How does a binder grip a surface where oily side chains lie among acidic ones? It has to cover the hydrophobic patches without burying carboxylates that have no partner. That is the problem posed by a largely helical site on a carrier domain-containing protein from Actinomycetes, approached here with a nanobody.

Target: MTSTQSTHSEVFTVVREVVSDILPEVTDIPGHKHLKDLGADSVDRVEIILALMDHFGVQAPMSDFSAVPDVDRLVAFLAERSTR

Starting nanobody: EVQLVESGGGLVQTGGSLRLSCTASGSISSFLFIGWYRQVPGTQYELVAGIYRGTDTYYEDSVKGRFTISRDNAKNTLYLQMNSLKPEDTGMYYCAGYLRGRTRLSWGQGTQVTVSS

All structures and effects here come from computation, not from experiment. Residues are numbered sequentially along each chain, without an antibody numbering scheme. Edits are always to the binder, and each mutant is built from, and compared with, the best design so far.

## Mutant 1: R100M+R104K

In CDR3, R100 forms a salt bridge with target D54, while R104 pairs with target E47 and rests on I22. Predicted affinity decreases. Both replacements only graze those partners. Methionine has no charge, and lysine, though positive, apparently cannot reproduce arginine's broad contact.

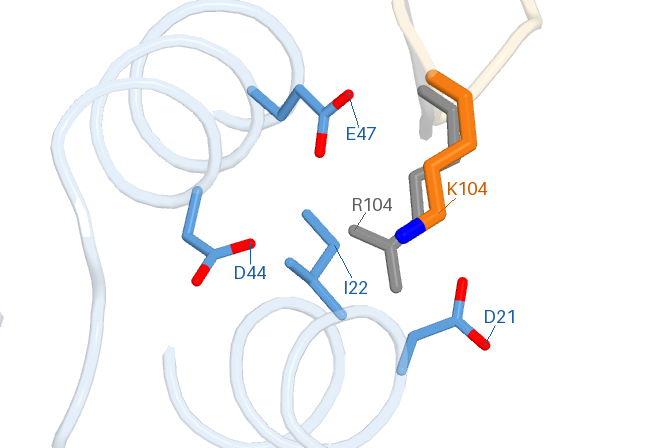
R104K near target I22, D44 and E47, with the old side chain gray, the new one orange and target residues blue. The close-ups each come from a single predicted structure, whose polar contacts are dashed; the text follows the consensus of the predictions, so the two can differ.

## Mutant 2: R53V+L105N

R53 in CDR2 leans on target Q59; L105 in CDR3 lies against target E47 and hydrogen-bonds to it through its backbone. The pair lowers predicted affinity. N105 keeps both interactions, whereas V53 loses steady contact, so valine's short reach may be the cost.

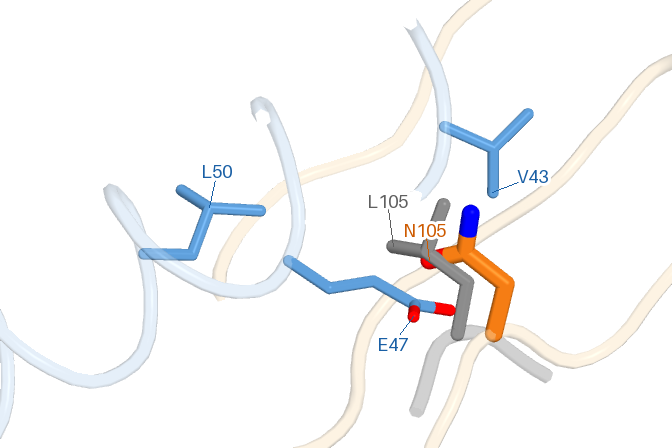
L105N beside target V43, E47 and L50.

## Mutant 3: Y52R+L105Y

Y52 in CDR2 covers target L50, M53 and M62 and hydrogen-bonds to the backbone of target V58. L105 sits against target E47. Predicted affinity decreases sharply, and no reliable complex emerges. A charge on the hydrophobic patch is a plausible cause, as is crowding by Y105.

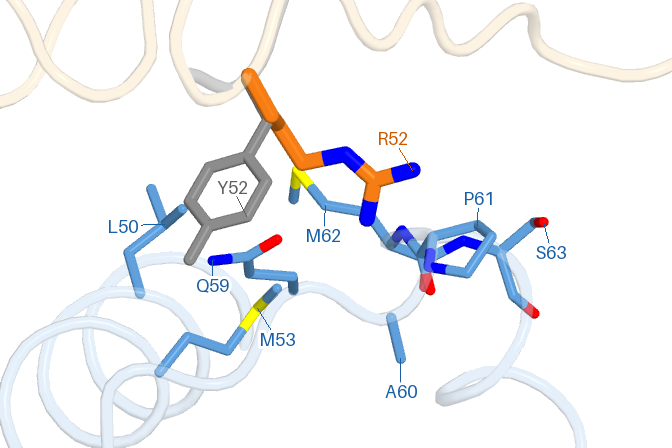
Y52R laid onto the earlier design's pose, near target L50, M53 and M62.

## Mutant 4: F33I+Y58D

F33 in CDR1 touches target L50 and M62, while the binder's Y58 in CDR2 has no steady partner. The result is a large decrease in predicted affinity, with no dependable binding arrangement. Losing a flat ring could matter, as could adding a carboxylate near an acidic target.

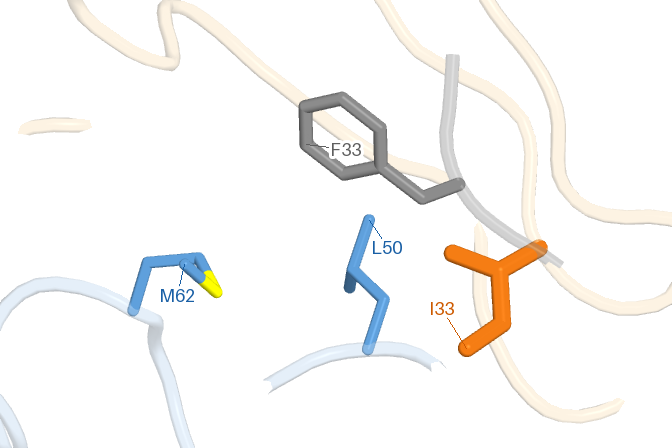
F33I with target L50 and M62.

## Mutant 5: R100Y+R102A

Of these CDR3 arginines, R100 pairs with target D54 and R102 makes no lasting contact. Predicted affinity increases, and both edits are carried forward. Y100 and A102 merely brush D54, and binder Y98 loses its contacts with it too. The contacts do not explain the gain, but the salt bridge is evidently dispensable.

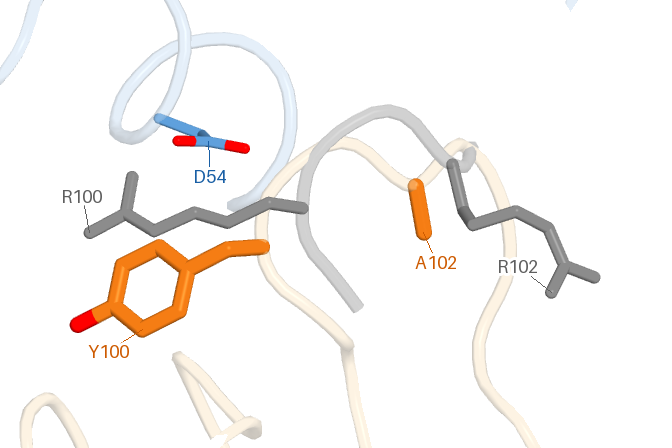
R100Y+R102A near target D54.

## Mutant 6: R53V+G101N

R53 now just skims target V58 and Q59, and the backbone of G101 in CDR3 hydrogen-bonds to target D54. Here predicted affinity decreases. N101 preserves the bond, but V53 has no steady partner and binder F33 slips off target M62. Either edit could have shifted the loops.

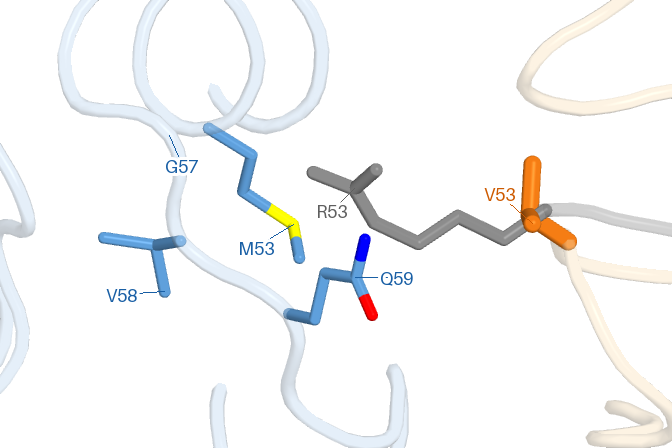
R53V near target M53, V58 and Q59.

## Mutant 7: Y98N+R104Y

Y98 in CDR3 lies over target L50 and A51, hydrogen-bonding to the latter's backbone. R104 engages target I22 and forms a salt bridge with E47. Predicted affinity falls steeply, and the binder cannot be placed with confidence. Removing both an aromatic cover and a charge pair probably leaves CDR3 poorly anchored.

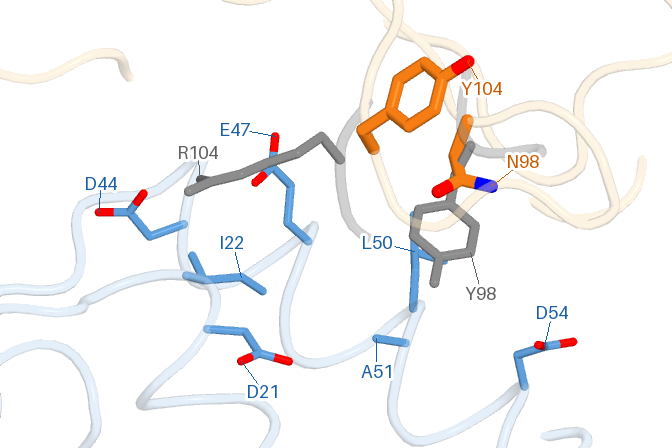
Y98N+R104Y among target I22, E47, L50 and A51.

## Mutant 8: L32E+L105M

L32 in CDR1 contacts target L50 and D54, and L105 contacts target E47. A large decrease in predicted affinity follows. M105 keeps its hold and adds target V43, but E32 puts a negative charge beside target D54, and binder G101 loses its bond to that residue. Repulsion is the likely explanation, despite a new salt bridge from binder R53 to D54.

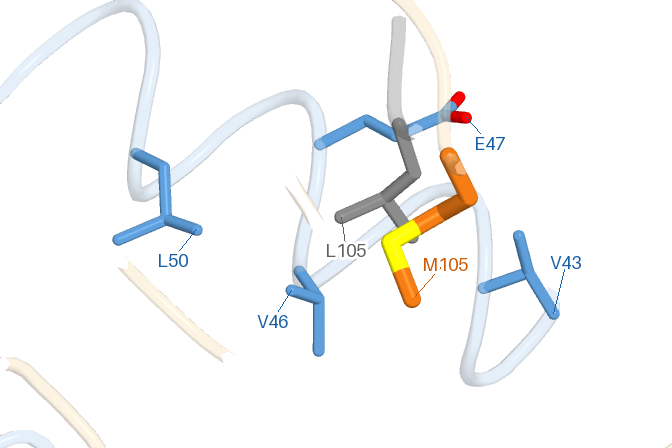
L105M beside target V43, V46 and E47.

## Mutant 9: L32F+F33H

These CDR1 neighbours share target L50, with L32 also touching D54 and F33 touching M62. Predicted affinity increases, so both edits stay. F32 spans target L50 and M53, H33 retains only L50, and binder Y98 regains target D54. The larger ring at 32 may cover the hydrophobic patch better, although the two effects cannot be separated.

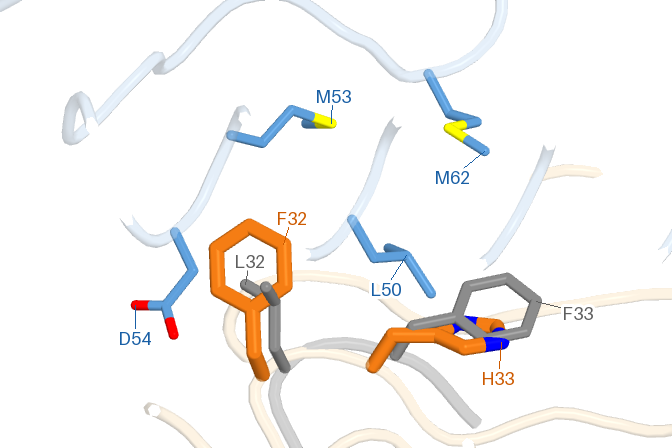
L32F+F33H against target L50, M53, D54 and M62.

## Mutant 10: Y52F+R53N

Y52 rests on target L50 and M62, while R53 lies against target Q59 and hydrogen-bonds to the backbone of target V58 and Q59. Predicted affinity is essentially unchanged, and the edits are not kept. F52 makes the same contacts and N53 still bonds to Q59, suggesting that the tyrosine hydroxyl adds little here.

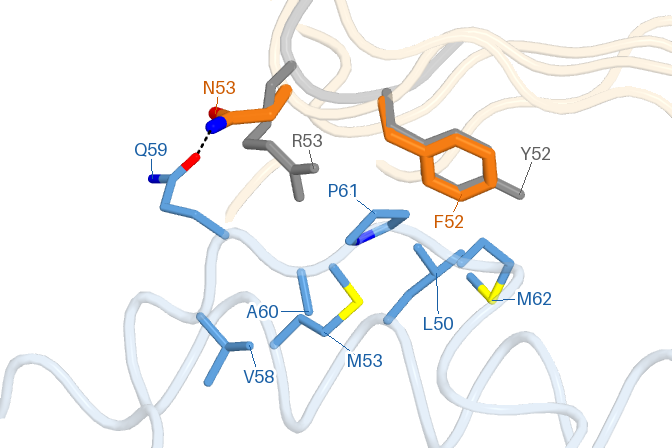
Y52F+R53N near target L50, V58, Q59 and M62.

## Mutant 11: R53K+G101I

R53 holds the target loop at V58 and Q59, and G101 bonds to target D54. Predicted affinity decreases greatly, with no trustworthy docked structure. A branched isoleucine may not fit the backbone shape that glycine allows, though lysine could also contribute.

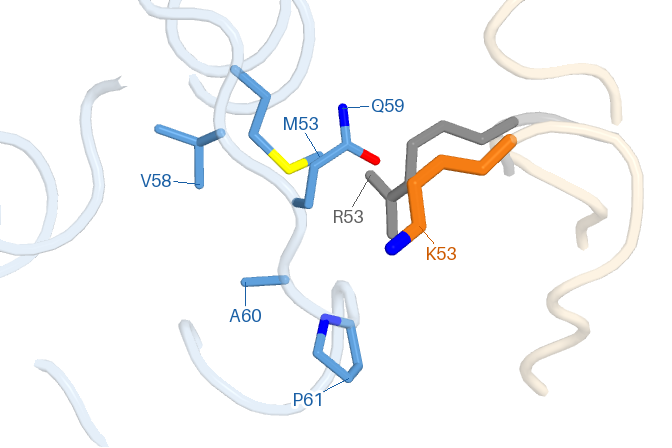
R53K beside target V58, Q59 and A60.

## Mutant 12: R53V+A102Y

R53 bonds to that same target loop, while A102 only grazes target A51 and D54. Together, the edits decrease predicted affinity. V53 touches Q59 without hydrogen bonds, Y102 gains nothing, and binder T103 and R104 loosen their hold on target I22. Every mutant containing V53 has fared worse, though always alongside another edit.

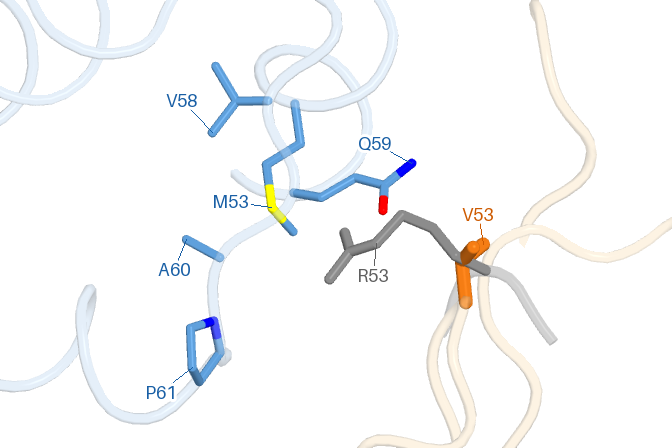
R53V near target V58, Q59 and P61.

## Mutant 13: Y52F+T57P

Y52 contacts target L50 and M62; T57, also in CDR2, has no steady partner. This combination increases predicted affinity and joins the best design so far. F52 now reaches target M53 as well, and framework L47 of the binder meets target V46. P57 makes no steady contact but may stiffen the loop. Y52F brought no gain alongside R53N, so the pairing may matter.

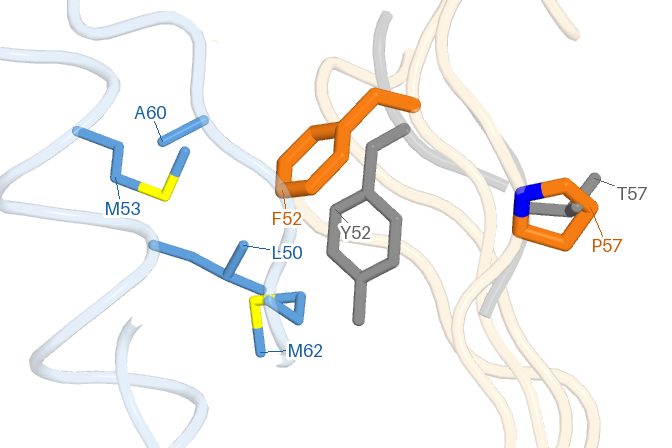
Y52F+T57P with target L50, M53 and M62.

## Mutant 14: H33M+T103F

H33 touches target L50, and T103 in CDR3 sits on target I22. Predicted affinity drops substantially. M33 keeps L50, but F103 moves to target V18 and A51, while binder R104 loses its salt bridge with target D44 and its packing against E47. The bulky ring plausibly displaces its neighbour.

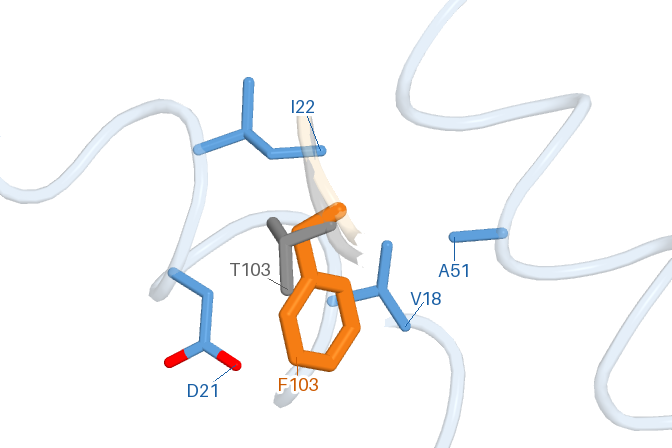
T103F among target V18, D21, I22 and A51.

## Mutant 15: F32A+G101T

F32 covers target L50, M53 and D54, and G101 supplies its backbone bond to D54. The mutant shows a decrease in predicted affinity. Neither new residue keeps steady contact, and binder F52 loses target M53. Alanine is probably too small to cover the patch, and threonine may distort CDR3.

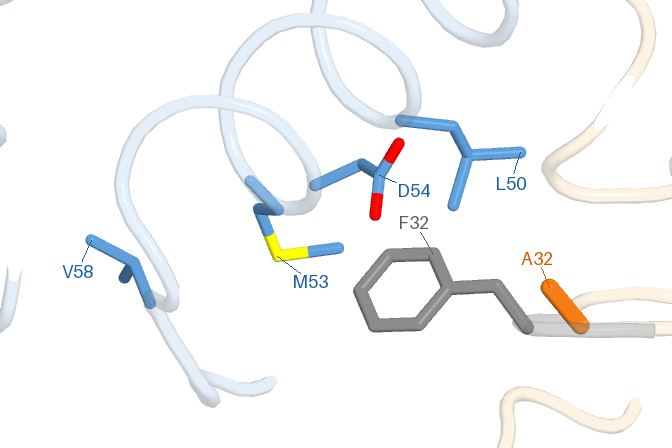
F32A facing target L50, M53 and D54.

## Mutant 16: F32M+Y98M

Both rings contact target L50 and D54, with F32 also on M53 and Y98 on A51. With methionines in their place, predicted affinity decreases. Both still reach target L50, but M32 gives up M53, and M98 trades A51 and D54 for E47. Flexible hydrophobic chains seem to fit this helix less well than rings.

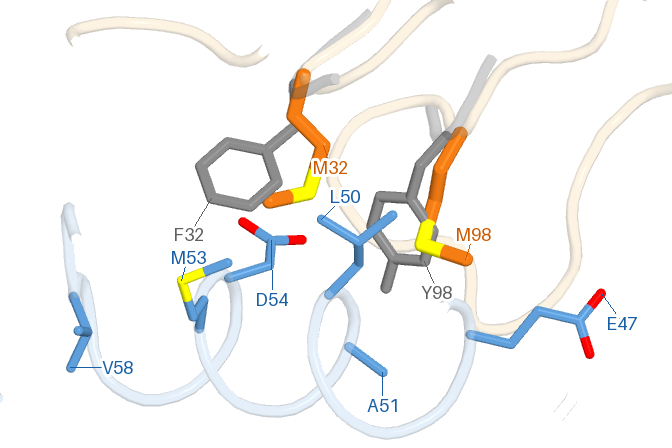
F32M+Y98M along target E47, L50, A51, M53 and D54.

## Mutant 17: F52Y+R104T

F52 lies on target L50, M53 and M62. R104 holds target I22 and forms salt bridges with D44 and E47. Predicted affinity decreases markedly, and no convincing complex forms. Earlier designs accommodated Y52, so suspicion falls on T104, which is short and uncharged.

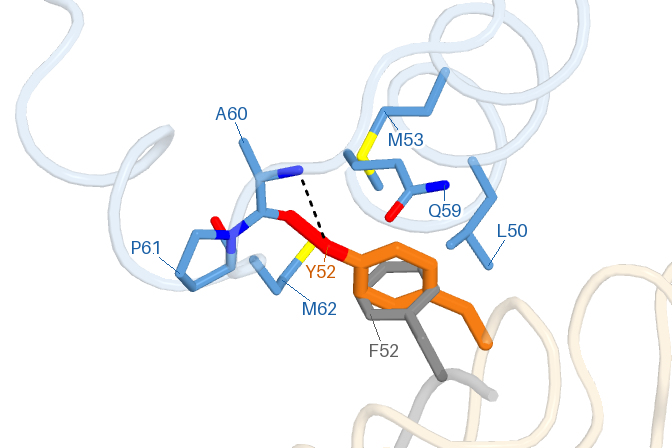
F52Y near target L50, M53 and M62.

## What this target wants

The best design overall is mutant 13, carrying L32F+F33H+Y52F+T57P+R100Y+R102A. Its modelled interface is confident, and its predicted affinity is far above that of the starting nanobody.

Final sequence: EVQLVESGGGLVQTGGSLRLSCTASGSISSFFHIGWYRQVPGTQYELVAGIFRGTDPYYEDSVKGRFTISRDNAKNTLYLQMNSLKPEDTGMYYCAGYLYGATRLSWGQGTQVTVSS

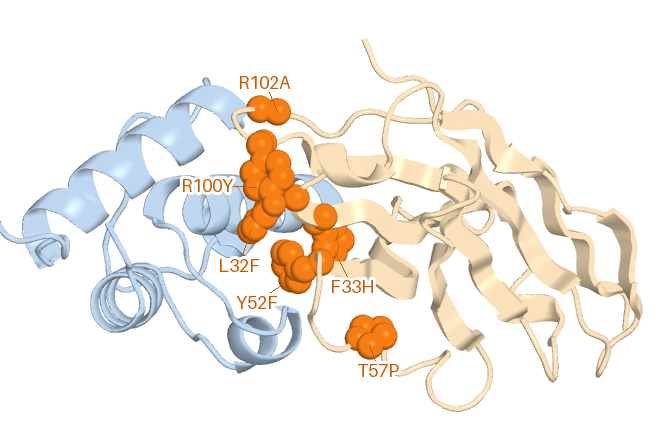
The final complex, with the target pale blue, the binder pale orange and side chains that differ from the start as orange spheres.

The predictions favor aromatic rings at binder positions 32, 52 and 98, covering target L50 and its neighbours A51, M53 and M62, with H33 alongside. Around this core, binder Y58 meets target M62 and S63, and framework Y37, L47 and W107 cover target V46 and V43.

For the acidic residues, they favor a well-placed arginine at binder position 104, pairing with target D44 and E47 while resting on I22. Backbone hydrogen bonds from binder G101 and L105 serve target D54 and E47. Positive charge is not needed everywhere, since the arginines at 100 and 102 can go.

Because the edits came in pairs, the warnings are inferences. The predictions argue against an acid near target D54, a charge at binder position 52, smaller or flexible replacements for the central rings, valine at 53, added bulk at 101 or 103, and the loss of R104.